The target is the chaperone modulatory protein CbpM from Alphaproteobacteria: MIEHFSEEEVITTITRLSRDQLVRFIEAEFVRPDRSETGYVFRRIDIARLELLCDLSFDLDLDETALGVVISLIDQLHTAHQERLAIERAIQALPADVHARILESLNAS

The starting binder is a nanobody, numbered sequentially along its chain: QLQLVESGGGLVQAGGSMRLSCAASRNIDAIKWGWHRQAPGKQRELVAKILLGAPTYADSVKGRFTISRDNTKNTVYLQMNSLKVEDTAVYYCAALPLYTLEYYWGQGTQVTVSS

All structures and outcomes here come from computation, and none has been measured in an experiment.

## Trial 1

Problem: What happens when the binder takes Asp29Val in CDR1 and Thr56Val in CDR2?

Solution: The pair is predicted to be harmless but no help, so the starting design remains the running best. Position 29 has no stable contact either way. Val56 packs against target Asp59, which threonine only grazes. Binder Leu52 gains contact with target Leu56, while binder Leu101 loses target Ile74.

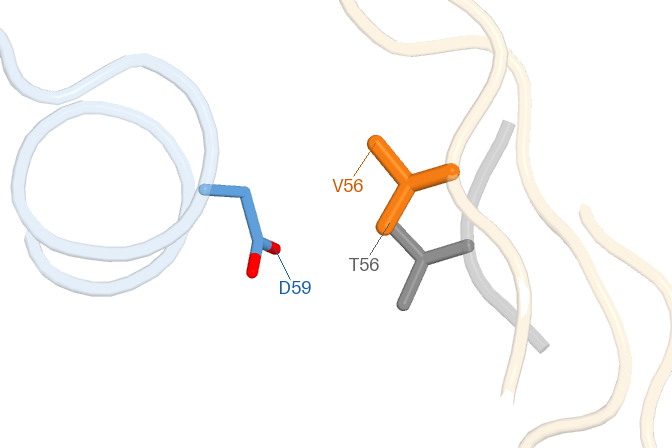
Thr56Val beside target Asp59, with the old side chain in gray, the new one in orange and the target in blue. In every panel, a dashed line is a polar contact in that particular model; the description keeps to bonds found in a majority of the models.

## Trial 2

Problem: How does the binder fare with Tyr99Leu and Tyr103His, both in CDR3?

Solution: It ranks about level with the running best, and neither mutation is kept. Leu99 preserves the packing against target Leu77 and His81 and the backbone hydrogen bond to His78, suggesting that these need no aromatic ring. His103, like tyrosine, only brushes target Glu51.

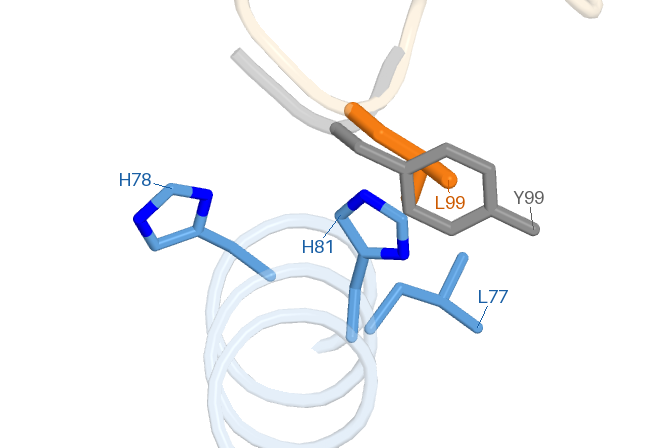
Tyr99Leu with target Leu77, His78 and His81.

## Trial 3

Problem: What follows from Leu51Pro in CDR2 with Tyr103Phe in CDR3?

Solution: The pair is predicted to impair binding severely. Binder Leu51 normally rests against target Asp55, Leu56 and Leu60, but the mutant cannot be placed reliably. Proline may remove that packing and distort the loop, although a contribution from Phe103 cannot be excluded.

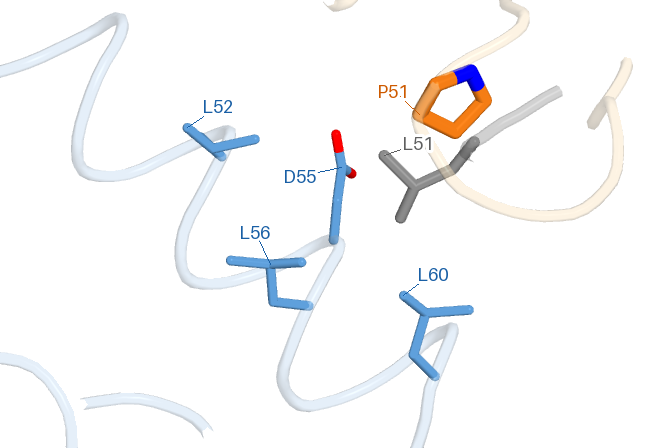
Leu51Pro with target Leu52, Asp55, Leu56 and Leu60.

## Trial 4

Problem: What does Ala30Pro do in the binder's CDR1?

Solution: It is computed to be neutral and is not kept. Neither alanine nor proline makes a lasting contact with the target, which may explain the tolerance.

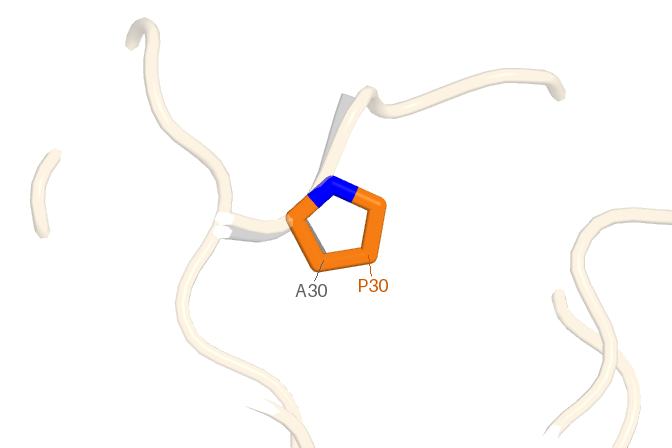
Ala30Pro, with no target residue near enough to draw.

## Trial 5

Problem: How does Asp29Val in CDR1 combine with Tyr103Glu in CDR3?

Solution: The ranking hardly moves, and the running best stands. Val29 again finds no steady partner. Glu103 puts a negative charge near target Glu51, a possible repulsion, while binder Leu101 gains packing against target His78.

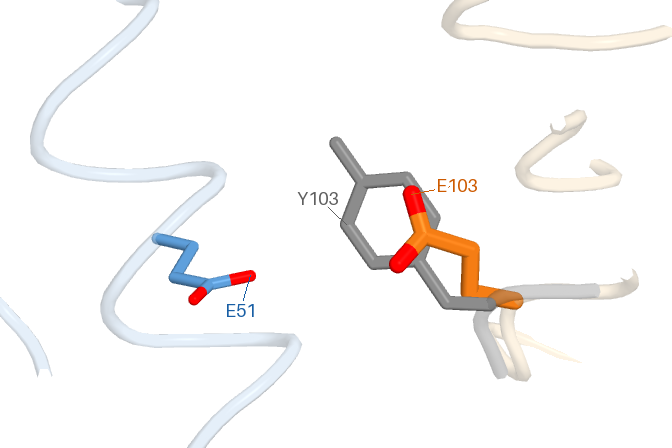
Tyr103Glu beside target Glu51.

## Trial 6

Problem: What comes of replacing two CDR3 leucines through Leu96Tyr and Leu98Met?

Solution: Predicted binding is about unchanged, so both leucines stay. Tyr96 keeps target Leu52 and adds Ala48. Met98 keeps target Ile74 and Leu77, adding His78, His81 and a backbone hydrogen bond to His78. Neighboring residues both gain and lose contacts, with binder Ile31 leaving target Leu52, for example, so the changes may cancel.

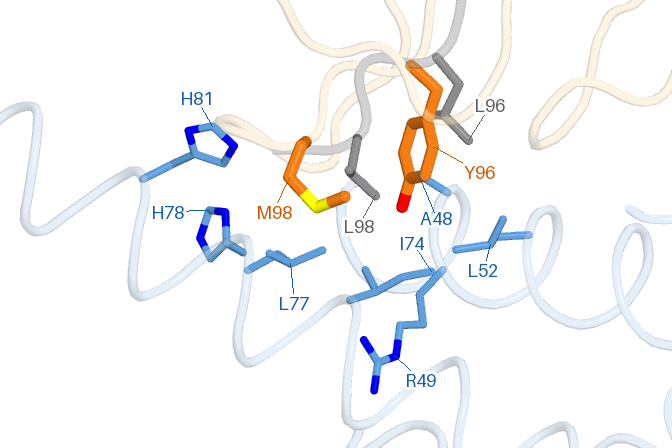
Leu96Tyr and Leu98Met with target residues including Ala48, Leu52, Ile74, Leu77 and His78.

## Trial 7

Problem: What is the effect of Leu96Asn alone in CDR3?

Solution: The mutant ranks lower. Binder Leu96 lies against target Leu52, whereas asparagine yields no dependable model of the complex. Since tyrosine is tolerated alongside Met98, this position probably needs a sizable nonpolar surface, which asparagine lacks.

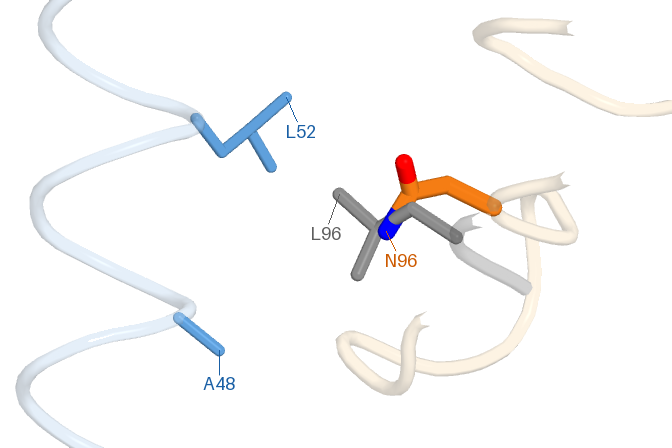
Leu96Asn with target Ala48 and Leu52.

## Trial 8

Problem: How does the binder respond to Lys49Ile and Leu51Asn in CDR2?

Solution: The pair is computed to be strongly unfavorable, leaving the binding geometry uncertain. In the running best, binder Lys49 forms salt bridges with target Asp55 and Asp59, despite the like charge of nearby Arg16, and binder Leu51 covers target Leu56 and Leu60. Losing the charge, the nonpolar packing or both could be responsible.

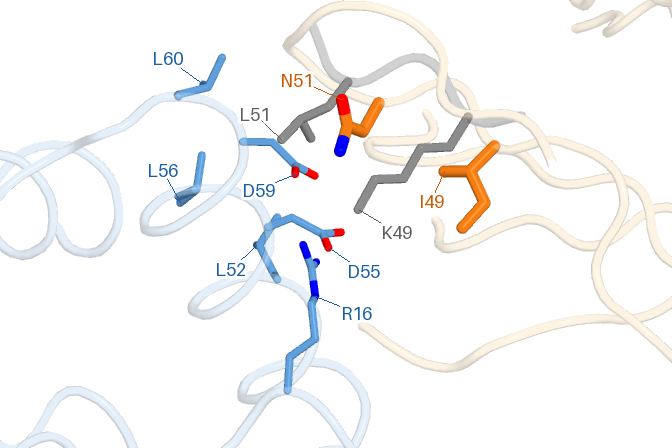
Lys49Ile and Leu51Asn with target residues including Arg16, Asp55, Leu56, Asp59 and Leu60.

## Trial 9

Problem: Where do Thr56Lys in CDR2 and Tyr103Glu in CDR3 leave the design?

Solution: They are predicted to improve binding, and both enter the running best. Where threonine only grazes target Asp59, Lys56 packs against it and hydrogen bonds to its backbone. Glu103 gives up tyrosine's faint contact with target Glu51. Binder Leu98 and Tyr99 gain backbone hydrogen bonds to target His78 and Gln82, respectively, though Tyr99 leaves target Leu77. Either mutation could contribute.

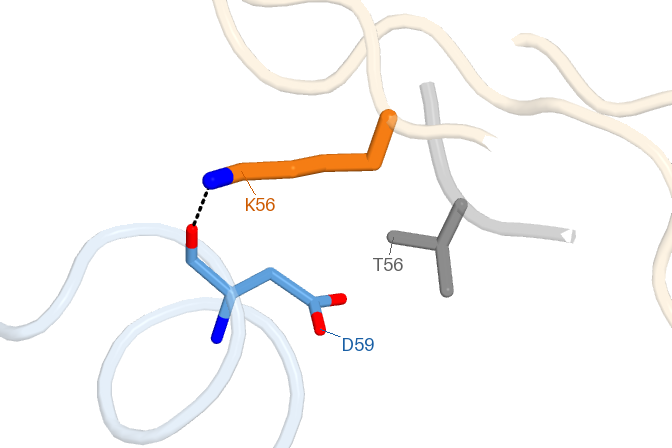
Thr56Lys beside target Asp59.

## Trial 10

Problem: What happens with Ile31Phe and Lys32Asn in CDR1?

Solution: The design ranks far lower and has no trustworthy placement. Binder Ile31 ordinarily sits against target Leu52 and Ile74, and binder Lys32 forms a salt bridge with target Asp55. Phenylalanine may crowd the nonpolar patch, and asparagine cannot supply the charge, but their effects are not separated.

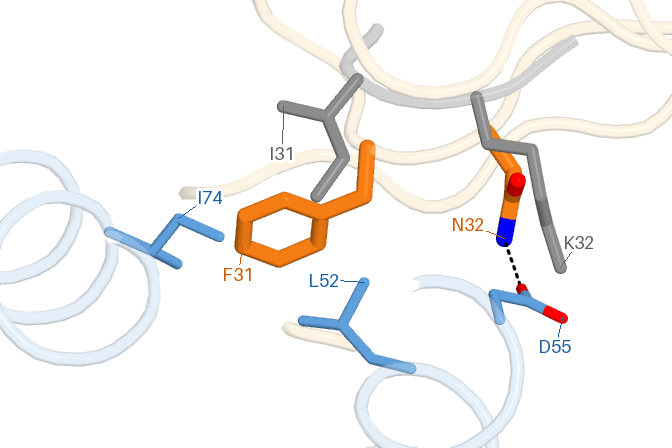
Ile31Phe and Lys32Asn with target Leu52, Asp55 and Ile74.

## Trial 11

Problem: How do the binder mutations Leu52Phe in CDR2 and Leu98His in CDR3 fare?

Solution: Together they are predicted to be harmful. Phe52 packs against target Leu56, which leucine only skims in the running best. His98 retains target Leu77 but loses the packing and backbone hydrogen bond with His78, and binder Tyr99 loses its bond to target Gln82. A looser CDR3 may outweigh the CDR2 contact.

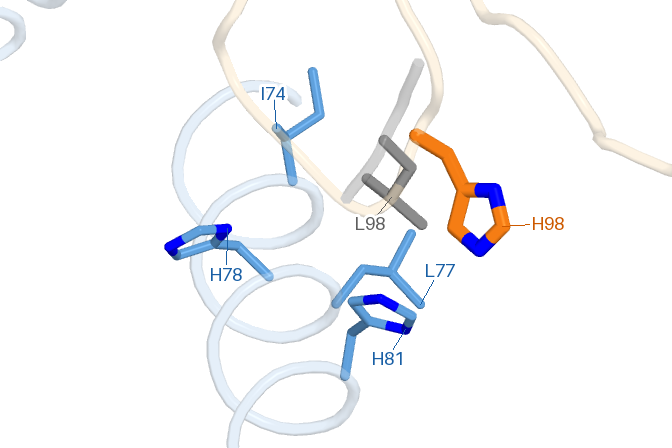
Leu98His with target Ile74, Leu77, His78 and His81.

## Trial 12

Problem: What does Lys56Val do in the binder's CDR2?

Solution: It is computed to be favorable and joins the running best. Valine still packs against target Asp59 without lysine's hydrogen bond, and binder Leu96 gains packing against target Leu52. A compact side chain may let the binder settle better. Valine brings no gain in trial 1, alongside Val29 and Tyr103, so its value seems to depend on context.

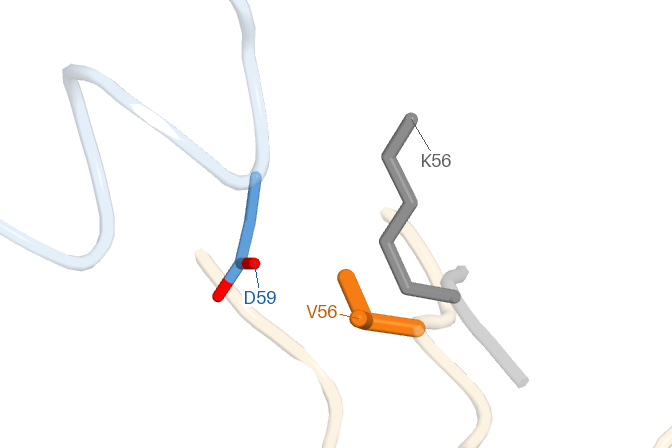
Lys56Val beside target Asp59.

## Trial 13

Problem: What is the result of Tyr99Val in CDR3?

Solution: Valine is predicted to impair binding. It keeps the contact with target His81 and the backbone hydrogen bond to Gln82, but loses the bond to His78, and binder Leu96 leaves target Leu52. Leucine is tolerated here in trial 2, so valine's shorter reach or branching next to the backbone may be the difficulty.

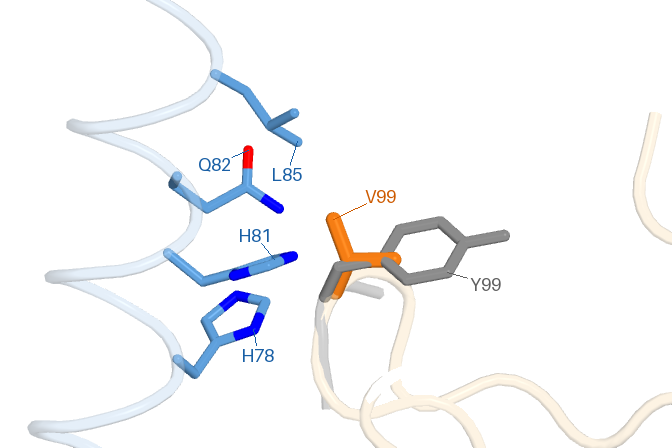
Tyr99Val with target His78, His81, Gln82 and Leu85.

## Trial 14

Problem: How does the design rank with Leu52Val in the binder's CDR2?

Solution: It ranks much lower. Binder Leu52 packs against target Leu56 in the running best, whereas valine holds no stable contact, probably because it is too short. Farther away, binder Ile31 loses target Ile74, and binder Leu98 loses both its packing and its hydrogen bond with target His78.

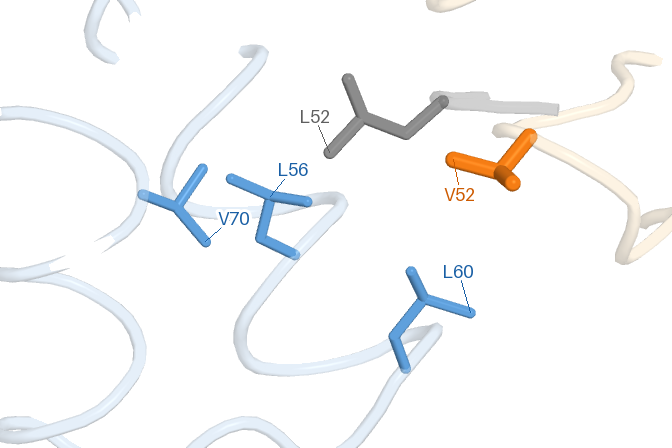
Leu52Val with target Leu56, Leu60 and Val70.

## Trial 15

Problem: What follows from Lys32Leu in CDR1 with Glu102Tyr in CDR3?

Solution: The combination is computed to be unfavorable. Leu32 scarcely reaches target Asp55, and the salt bridge is gone. Position 102 trades target Ile45 for Arg44 and Ala48, while binder Tyr99 adds packing against target Gln82 and Leu85. The lost charge pair plausibly outweighs these gains, though Tyr102 may share the blame.

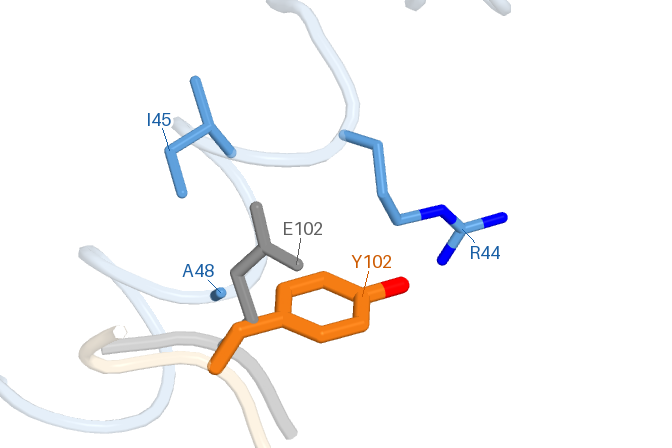
Glu102Tyr with target Arg44, Ile45 and Ala48.

## Trial 16

Problem: What does Asp29Ile do on its own in CDR1?

Solution: It is predicted to be harmful. Both side chains make only glancing contact with target His81, so the contacts do not explain the result.

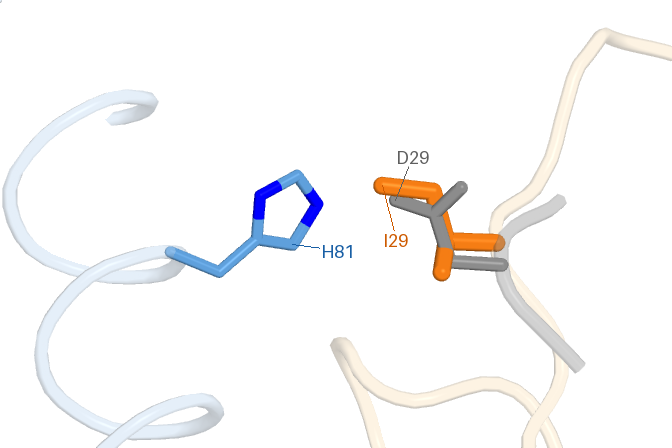
Asp29Ile beside target His81.

## Trial 17

Problem: How does the binder fare with Tyr99Met and Glu102Leu in CDR3?

Solution: The pair is predicted to be helpful and enters the running best. Met99 preserves tyrosine's backbone hydrogen bonds to target His78 and Gln82 and its packing against His81. Leu102 keeps target Ile45 and adds Arg44. Leucine may suit isoleucine and arginine's hydrocarbon stem better than glutamate does, but neither mutation is tested alone.

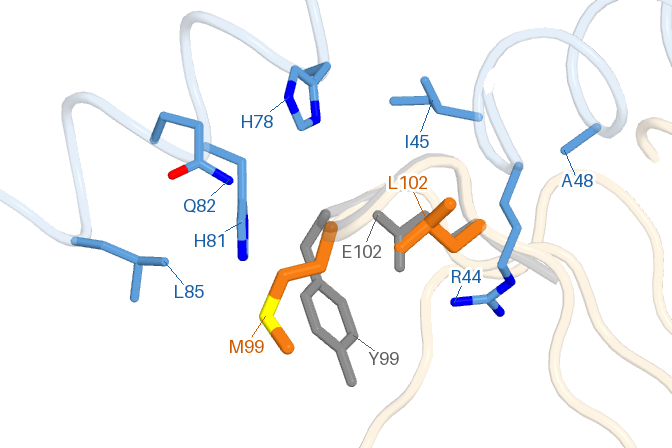
Tyr99Met and Glu102Leu with target residues including Arg44, Ile45, His78, His81 and Gln82.

## What the predictions favor

The overall best design carries Thr56Val, Tyr99Met, Glu102Leu and Tyr103Glu. It ranks far higher than the start and has a confidently predicted interface.

Its sequence is: QLQLVESGGGLVQAGGSMRLSCAASRNIDAIKWGWHRQAPGKQRELVAKILLGAPVYADSVKGRFTISRDNTKNTVYLQMNSLKVEDTAVYYCAALPLMTLLEYWGQGTQVTVSS

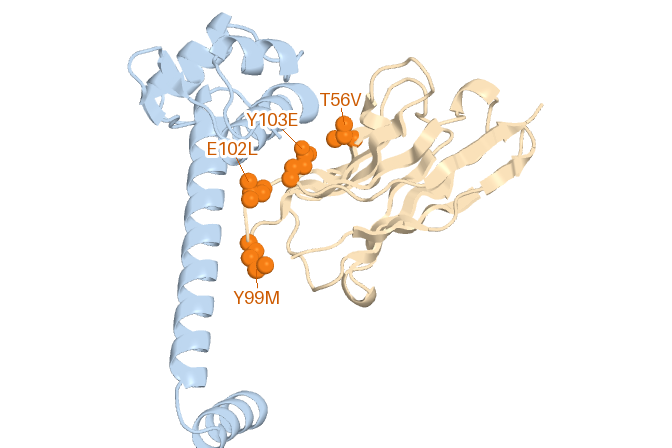
The whole final complex, with the target pale blue, the binder pale orange and the side chains that differ from the start as orange spheres.

On this largely helical site, the predictions favor positive charges beside nonpolar packing. Binder Lys32 pairs with target Asp55, and binder Lys49 with both Asp55 and Asp59. Leucines at binder positions 51 and 52 cover target Leu56, while binder Ile31 and Leu96 meet target Leu52. Some of these preferences rest only on paired mutations. At binder position 56, compact valine is preferred to lysine against target Asp59.

In CDR3, the favored arrangement has Leu98 and a long side chain such as methionine at 99, with backbone hydrogen bonds to target His78 and Gln82. Binder Leu101 adds packing against target His78, and binder Leu102 against target Arg44 and Ile45. Binder Glu103 remains near the like charge of target Glu51 and has no demonstrated benefit of its own.

The predictions argue against removing either interface lysine, placing proline or asparagine at binder position 51, putting asparagine at 96 or isoleucine at 29, and shortening 52 or 99 to valine. Designs with Phe31, or with Phe52 and His98 together, also rank lower. Added contacts appear most useful when the existing salt bridges, nonpolar packing and backbone hydrogen bonds survive.